# Designing a nanobody against YfaZ

The target is YfaZ from a Gammaproteobacteria bacterium: MKTQNNLKTFKAALITSVVSLASPFALQAAELELALSNETAAAELIVDSSSIASGGADLRLGLLFTEDDDYLTSAGLLVRGAAVGERPIAFGLGAVLYYGNVDGVDANVGALALGFGLKYVIPGNTPIGLGGEFFFAPDITSFGDTDQLLDFRLRAEIDVLPSATAFIGYRGINAELSGGGDYDIDENIHLGIRFQF

The starting nanobody, numbered sequentially along its chain: QVKLQESGGGLVQPGESLTLSCAVSVRLSDVIVVGWYRQAPGKQREMVASIFNDGDIYYLDSVKGRFTVSRDNTKNTVKLQMNSLKPEDTAIYYCNAIPGDYPGRSGYWGQGTQVTVSS

The predicted pose of the binder on its target:
Amino acid sequence: MKTQNNLKTFKAALITSVVSLASPFALQAAELELALSNETAAAELIVDSSSIASGGADLRLGLLFTEDDDYLTSAGLLVRGAAVGERPIAFGLGAVLYYGNVDGVDANVGALALGFGLKYVIPGNTPIGLGGEFFFAPDITSFGDTDQLLDFRLRAEIDVLPSATAFIGYRGINAELSGGGDYDIDENIHLGIRFQF
Amino acid sequence: QVKLQESGGGLVQPGESLTLSCAVSVRLSDVIVVGWYRQAPGKQREMVASIFNDGDIYYLDSVKGRFTVSRDNTKNTVKLQMNSLKPEDTAIYYCNAIPGDYPGRSGYWGQGTQVTVSS
Repeated sequence: MKTQNNLKTFKAALITSVVSLASPFALQAAELELALSNETAAAELIVDSSSIASGGADLRLGLLFTEDDDYLTSAGLLVRGAAVGERPIAFGLGAVLYYGNVDGVDANVGALALGFGLKYVIPGNTPIGLGGEFFFAPDITSFGDTDQLLDFRLRAEIDVLPSATAFIGYRGINAELSGGGDYDIDENIHLGIRFQF
Repeated sequence: QVKLQESGGGLVQPGESLTLSCAVSVRLSDVIVVGWYRQAPGKQREMVASIFNDGDIYYLDSVKGRFTVSRDNTKNTVKLQMNSLKPEDTAIYYCNAIPGDYPGRSGYWGQGTQVTVSS
């Protein structure tokens, strides 16, 4: 099965790329996130961008590879929202620029999406974070072979070490392609770990 | 980035009191929850007390009535008053903060402060 060999190659490439990004010259005050599903491998670098906003902002750089030889890169700027009311809920707003390729039809994916995220923290001896993110790019901010893009994510996470958080979640990434209909770049349950440096 | 610095640990006798302090580098109104955790040698880290931005406070059952968590928004500090200390309270105490900024960031941990209650 060529698909299995390609996924192994992509997982190895992702691991190699992540190791390179974790070099001490490239990472200061950052978090690195790795996620795997049956059909995808993803990495995300999250960097505090203190030069952008006085209230705090995050720069997020992401890579996702699929067993169908698709790839998706992303760069996002995400600003802190105030806690919602008097409940333990975080709220954030952001913009994410996507670029990638759907290999089967050689379609270029491009989109500038706006969106938000929420996180609720359940107290206890091992606090559990329940979070979600939603980003949408309409036709007017989509480009290349893309008419629309939706990126949706739900997660449950738990700190397993002082500097490491494990998570399980679901991510749906759908692109409406100019030449023919919807394509799901990701629609999988994933497991992962996020490290603080 | 949220940075945390614990202080106030030390060696005390049973029945004595200590006050731990956690200095937080951002406004406490911008933090969902600050928690005190402890880890004794060979044991898993456990939550001792937490204070949420809505004012809710939670305590480990074994410390209720002896420990009090409070916050001082003007000094950006969270304190843990530990009264009637027992040898079982011996542990490294950690402060943890989960910010109200963008979801998908991890919580932040301090380096810890040692509390030793000698028998």

Every structure here is computed, and every effect on binding is a judgment from the modelled interface, not a measurement.

## CDR3 and the target's polar strands

The first variant is S106T+Y108L, both in the binder's CDR3. Ser106 hydrogen-bonds to the target's Glu31, Thr165 and Arg194, while Tyr108 only grazes Glu31 and Gln196. The predicted call is a loss, so the starting design remains the running best. The variant has no reliable pose. Threonine's extra methyl may crowd a snug polar site, though Leu108 could also be responsible.

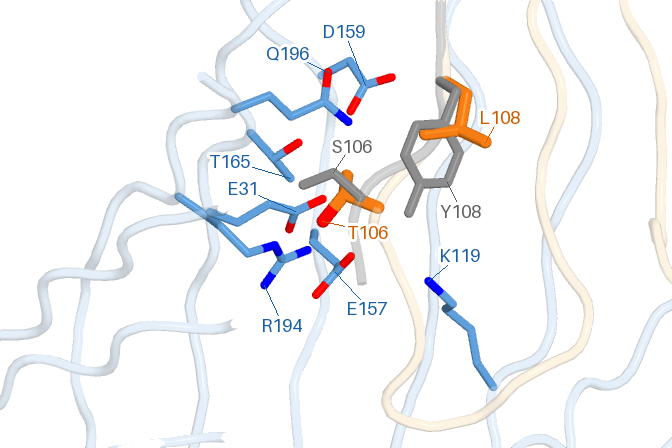
S106T+Y108L laid onto the earlier pose near the target's Glu31, Thr165 and Arg194, with old side chains gray, new ones orange and target residues blue. In every panel, a dashed line is a polar contact in that particular model; some don't hold up in repeat predictions, and the text doesn't count them.

I32V+Y108R trims CDR1's Ile32, which rests on the target's Pro88, Ile89 and Ala90, and again replaces the lightly engaged Tyr108. Binding would probably be about unchanged, and neither replacement is kept. Val32 holds only Pro88, while Arg108 forms a salt bridge with the target's Glu31. Lost packing and a new charge pair may cancel.

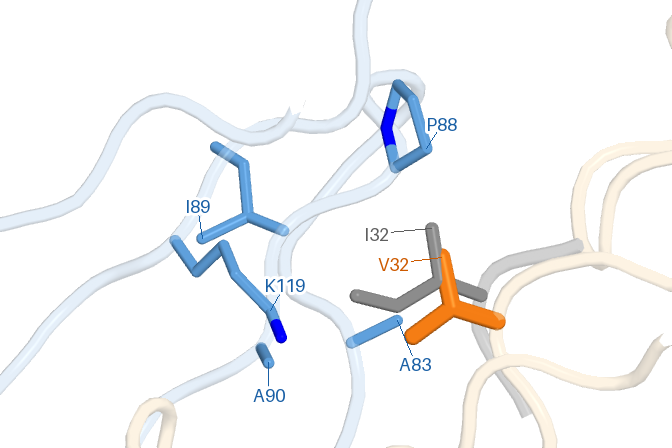
I32V beside the target's Pro88, Ile89 and Ala90.

Y102L+G107S stays within CDR3. Tyr102 lies against the target's Leu78 and Gly92 and hydrogen-bonds to Glu133, and Gly107 bonds to Gln196 through its backbone. Compared with the running best, predicted affinity is about the same, so the pair is set aside. Leu102 gives up the hydrogen bond but settles against the target's Phe91, Gly92, Gly117 and Leu118, and Ser107 adds a bond to Asp159. Target glycines leave room for a bulky partner, which leucine can apparently supply too.

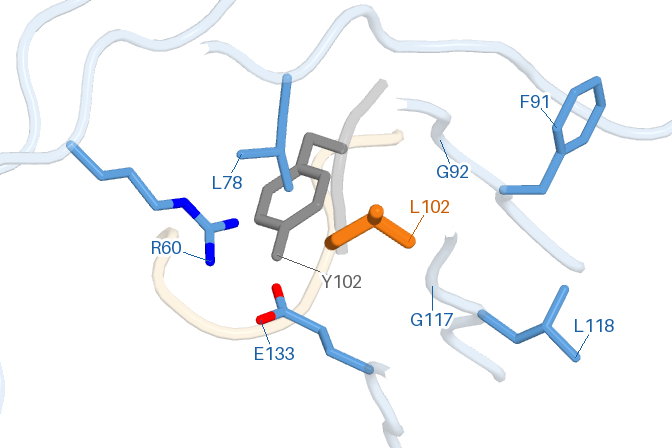
Y102L among the target's Leu78, Gly92, Gly117 and Glu133.

F52W+S106Y enlarges two binder residues: CDR2's Phe52, which touches the target's Pro88 and Pro123, and Ser106, the partner of Glu31, Thr165 and Arg194. The complex is likely far looser than with the running best. No dependable pose emerges. A tyrosine ring may not fit where serine did, but the tryptophan cannot be excused on this evidence.

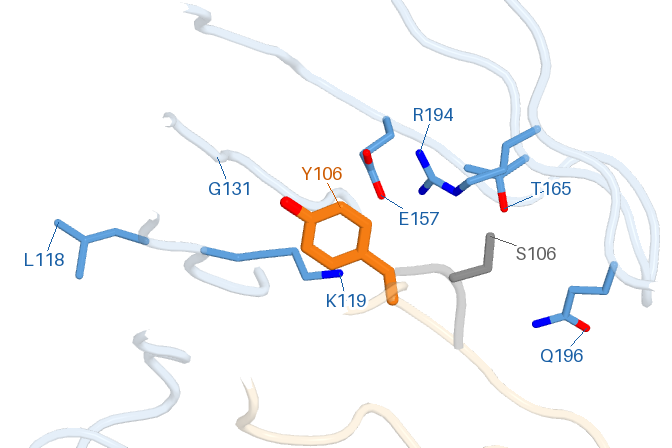
S106Y laid onto the earlier pose near the target's Glu157, Thr165 and Arg194.

G104Y+G107Q gives side chains to two CDR3 glycines whose backbones bond to the target's Arg194 and Gln196, respectively. The computed call is essentially no change, and the running best stands. Both backbone bonds survive, Tyr104 leans on the target's Glu133 and Arg155, and Gln107 hydrogen-bonds to Asp159. There seems to be space at both positions, though filling it this way earns nothing.

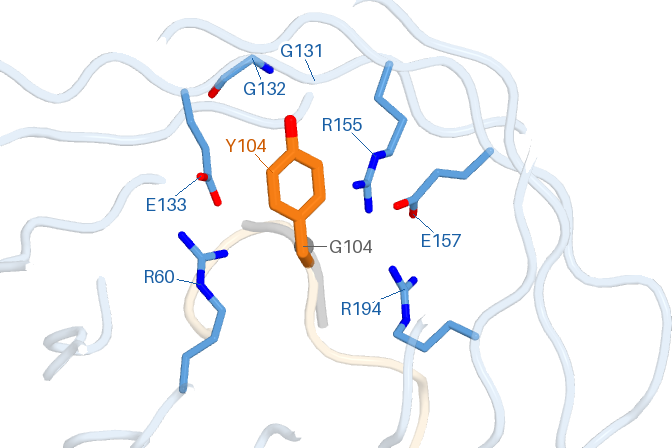
G104Y beside the target's Glu133, Arg155 and Arg194.

D30E+S106R lengthens CDR1's Asp30, which has no lasting target contact, and swaps out Ser106 with its bonds to the target's Glu31, Thr165 and Arg194. Binding would probably be compromised, and the pose is uncertain. Arginine might pair with Glu31, but it would also bring bulk and positive charge close to Arg194. Ser106 is the common thread in the losses so far, though never replaced alone.

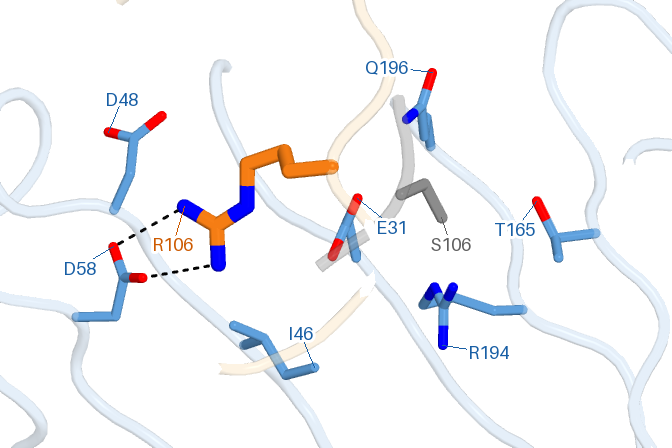
S106R near the target's Glu31, Thr165 and Arg194.

## CDR2 and the proline-bearing loops

Y58F+G107R removes the hydroxyl from CDR2's Tyr58, which sits on the target's Pro123, and replaces Gly107, whose backbone bonds to Gln196. The binder shows a large gain in predicted affinity and becomes the running best. Phe58 covers the target's Pro123 and Gly124, while Arg107 keeps the backbone bond and forms a salt bridge with Asp159. Serine and glutamine reached that aspartate with no net benefit, so positive charge may be what counts. A less polar ring could also suit the loop, and the two effects cannot be separated.

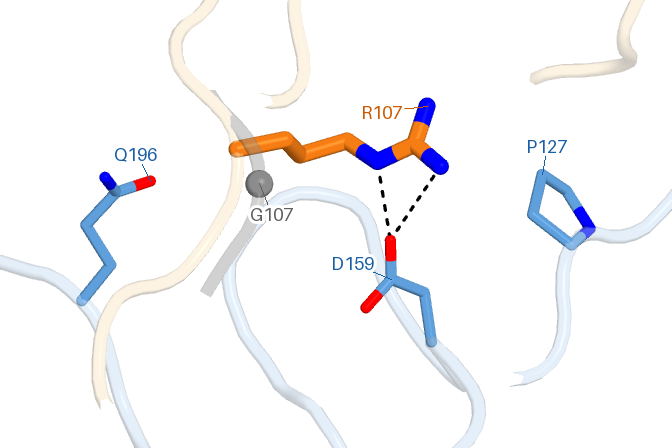
G107R with the target's Pro127, Asp159 and Gln196.

D56S+I98L builds on that design. CDR2's Asp56 touches the target's Pro123, and CDR3's Ile98 touches Val121 and Pro127. The complex is likely tighter, and both replacements join the running best. Yet Ser56 only brushes Pro123, Leu98 only brushes Val121, and the binder's Arg105 loses a backbone bond to the target's Lys119. The contacts do not explain this gain, although removing a charge beside a nonpolar proline might help.

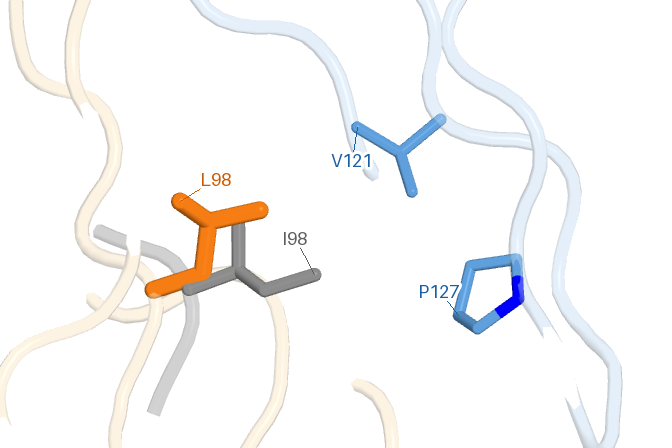
I98L beside the target's Val121 and Pro127.

F52W+S106G replaces the binder's Phe52, now resting on the target's Pro123 and Pro127, and Ser106, bonded to Glu31 and Arg194. The predicted call is a loss. Trp52 spreads onto the target's Pro88, Val121 and Ile122 as well, but Gly106 retains only the backbone bond to Glu31. The missing hydroxyl is a plausible cause: glycine adds no bulk, so crowding alone would not account for every loss involving this position.

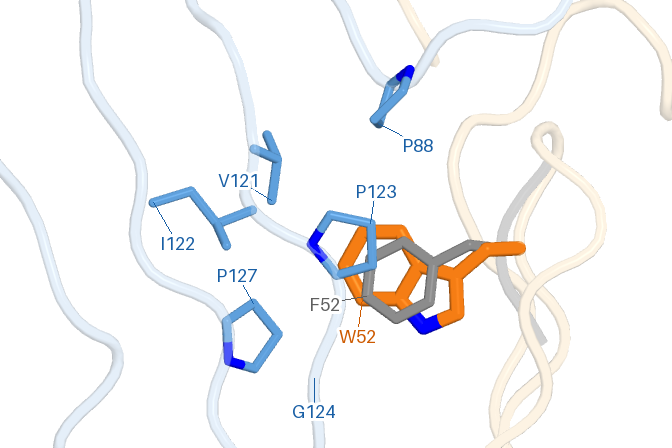
F52W among the target's Pro88, Val121, Pro123 and Pro127.

D30M+F52K changes the binder's Asp30, in faint contact with the target's Ala83, and Phe52, which lies on Pro123 and Pro127. Binding would probably be severely compromised. The model finds no convincing pose. Prolines pair well with aromatic rings and offer nothing to neutralize a charge, making Lys52 the likelier culprit.

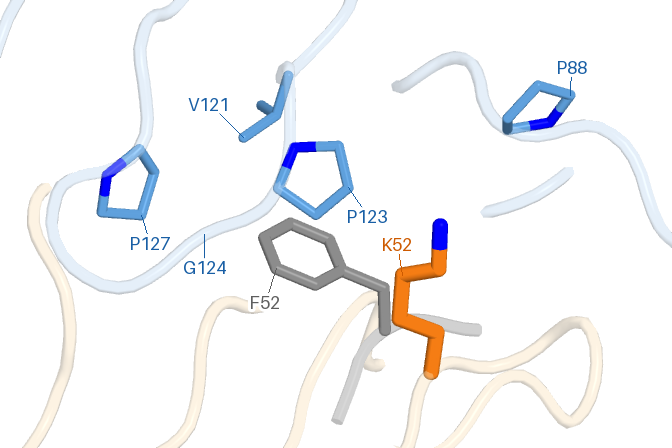
F52K near the target's Val121, Pro123 and Pro127.

S29T+D54W alters CDR1's Ser29, which skims the target's Ala83 and Gly85, and CDR2's Asp54, which touches Pro88. Against the running best, the binder shows a large loss of predicted affinity. The pose shifts: Trp54 lands on the target's Ala83 and Thr29 grazes Arg80, while the binder's Ile32, Phe52 and Phe58 lose Val121, Pro127 and Gly124, respectively. Accommodating the large ring may pull these neighbors out of place.

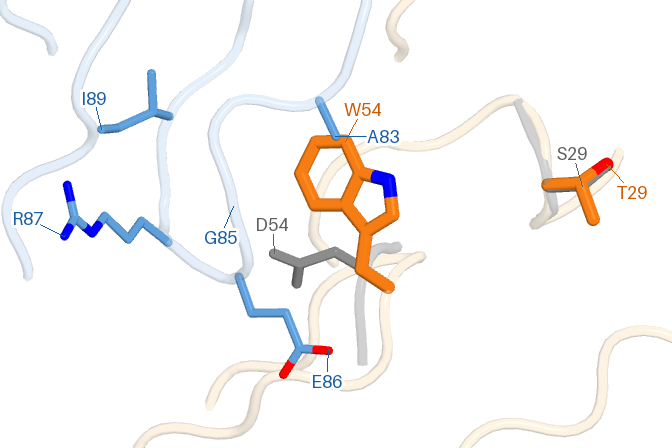
D54W and S29T, with the old binder laid onto the new pose, near the target's Ala83, Gly85 and Arg87.

## The CDR3 loop and its CDR2 flank

Y102G+R107L replaces the binder's Tyr102, which covers the target's Leu78, Gly92, Phe116 and Gly117 and bonds to Glu133, and Arg107, the partner of Asp159. The complex is likely much looser. Gly102 makes only glancing contacts, and Leu107 keeps its backbone bond to Gln196 but cannot form the salt bridge. Emptying the ring's site and losing the charge pair could each be costly.

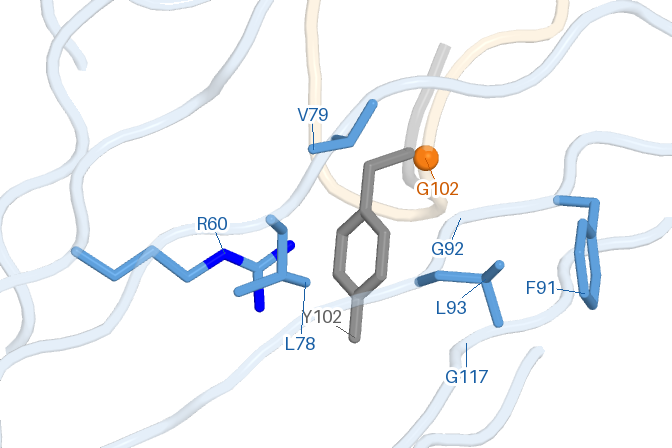
Y102G near the target's Leu78, Gly92 and Gly117.

L98A+G104A changes the binder's Leu98, lightly touching the target's Val121, and Gly104, whose backbone bonds to Arg194. The computed call is a loss. Ala98 has no steady target contact, and Ala104 no longer makes the backbone bond. Since tyrosine was tolerated at 104, size there is an unlikely explanation, and the loop may instead miss support from Leu98.

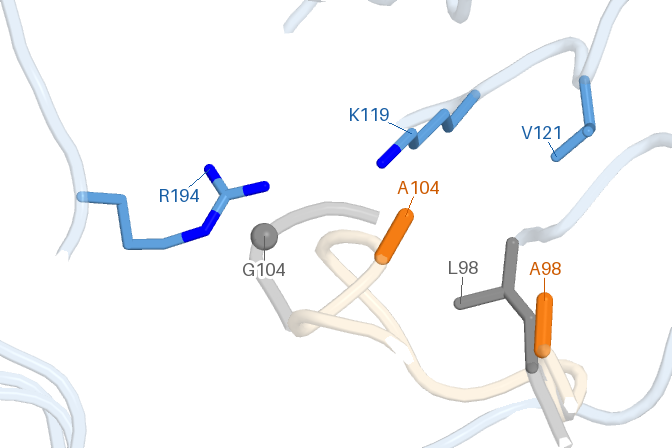
G104A and L98A with the target's Lys119, Val121 and Arg194.

Y59N+G104F replaces two binder residues that bond through their backbones, CDR2's Tyr59 to the target's Asn125 and Gly104 to Arg194. Binding would probably be little affected, and the variant is not adopted. Both bonds disappear, but Phe104 lies across the target's Gly131, Gly132, Glu133 and Arg155. That packing may make up the difference, as Ala104 could not.

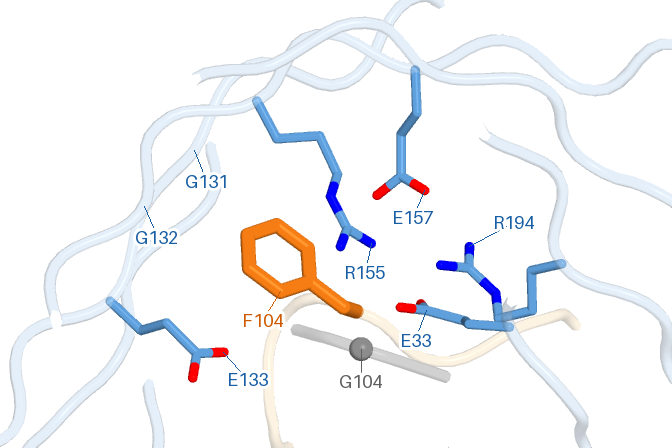
G104F against the target's Gly131, Gly132, Glu133 and Arg155.

L98F+D101W puts aromatic rings in place of the binder's Leu98, at the edge of the target's Val121, and Asp101, which now forms a salt bridge with Arg80. Predicted affinity falls far below that of the running best. Phe98 presses on Val121 and Trp101 on Arg80, but the salt bridge is gone, and the binder's Tyr102 and Pro103 lose the target's Gly92 and Gly117. The added bulk probably unseats the loop.

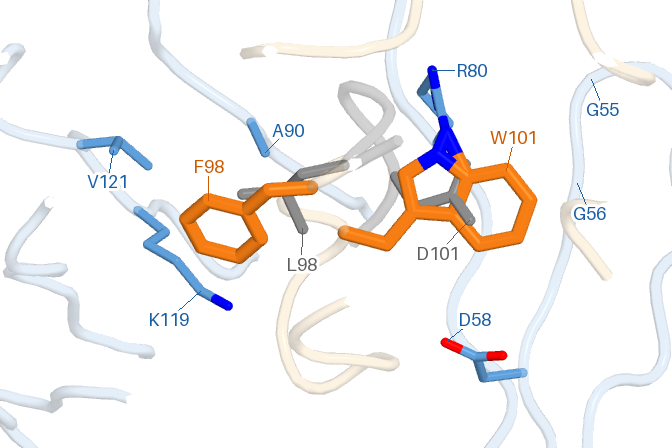
D101W and L98F with the target's Asp58, Arg80 and Val121.

D54M+D101Q neutralizes two binder aspartates, Asp54 on the target's Pro88 and Asp101 paired with Arg80. The complex is likely looser than with the running best. Met54 adds contact with the target's Pro123, while Gln101 merely skims Arg80 and its surroundings. The lost salt bridge, shared with the Trp101 variant, is a reasonable suspect, though both variants that replace Asp54 also lose.

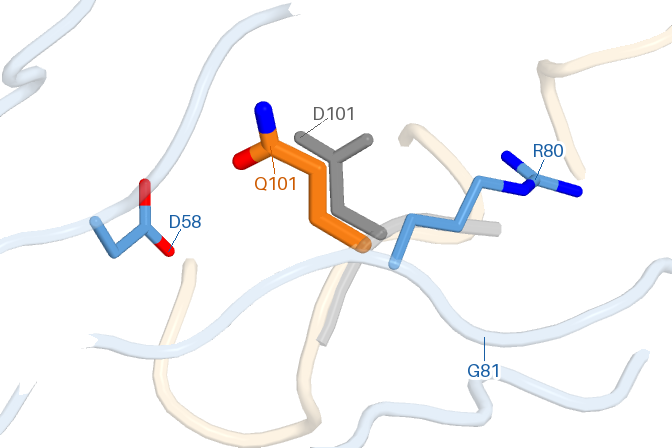
D101Q near the target's Asp58, Arg80 and Gly81.

F58L+G100A replaces the binder's Phe58, which spans the target's Pro123, Gly124 and Asn125, and CDR3's Gly100, which passes lightly over Gly81 to Ala83, Ala90 and Phe91. The predicted call is a large loss. Leu58 reaches only Pro123, Ala100 just brushes Arg80, and the binder's Phe52 loses the target's Pro127. A flat ring may cover this loop better than leucine, and position 100 may need glycine's flexibility.

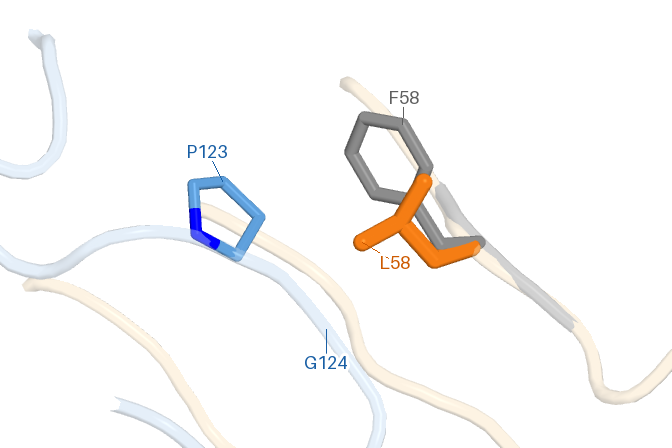
F58L, with the old binder laid onto the new pose, beside the target's Pro123 and Gly124.

## What YfaZ wants from a binder

The best design overall carries D56S+Y58F+I98L+G107R and is predicted, with a confidently modelled interface, to bind far better than the start: QVKLQESGGGLVQPGESLTLSCAVSVRLSDVIVVGWYRQAPGKQREMVASIFNDGSIFYLDSVKGRFTVSRDNTKNTVKLQMNSLKPEDTAIYYCNALPGDYPGRSRYWGQGTQVTVSS

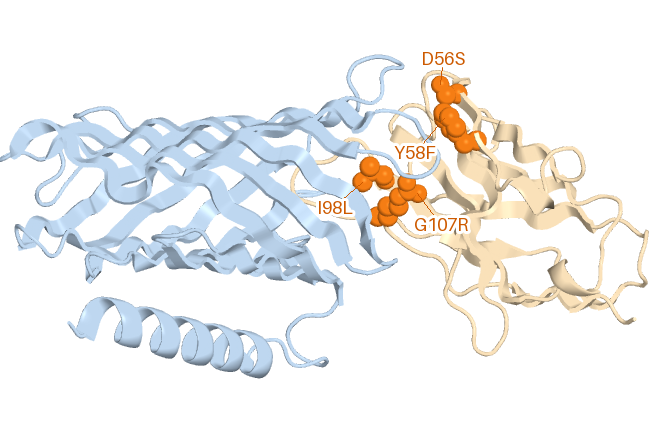
The final complex, with the target pale blue, the binder pale orange and side chains that differ from the start as orange spheres.

Because replacements came in pairs, preferences at single positions are inferences. In CDR3, the predictions favor matched charges: the binder's Asp101 against the target's Arg80, Arg107 against Asp159, and the never-varied Arg105 against Glu31 and Asp58. They favor serine at 106, small and able to hydrogen-bond to the target's Glu31 and Arg194. Position 102 suits a bulky side chain, tyrosine or leucine, over the target's Gly92 and Gly117, and 98 suits a medium aliphatic one. Position 104 accepts aromatic rings without a clear benefit.

In CDR2, the predictions favor phenylalanines at 52 and 58, lying on the target's loop from Pro123 to Pro127, with serine at 56.

They argue against replacing the binder's Ser106, removing the charges at 101 and 107, stripping the side chain at 102, or putting lysine at 52. Large rings at 54 and 101, leucine at 58 and alanine at 100 also warrant caution. On this target, extra contact rarely appears to repay a broken polar bond or a displaced loop.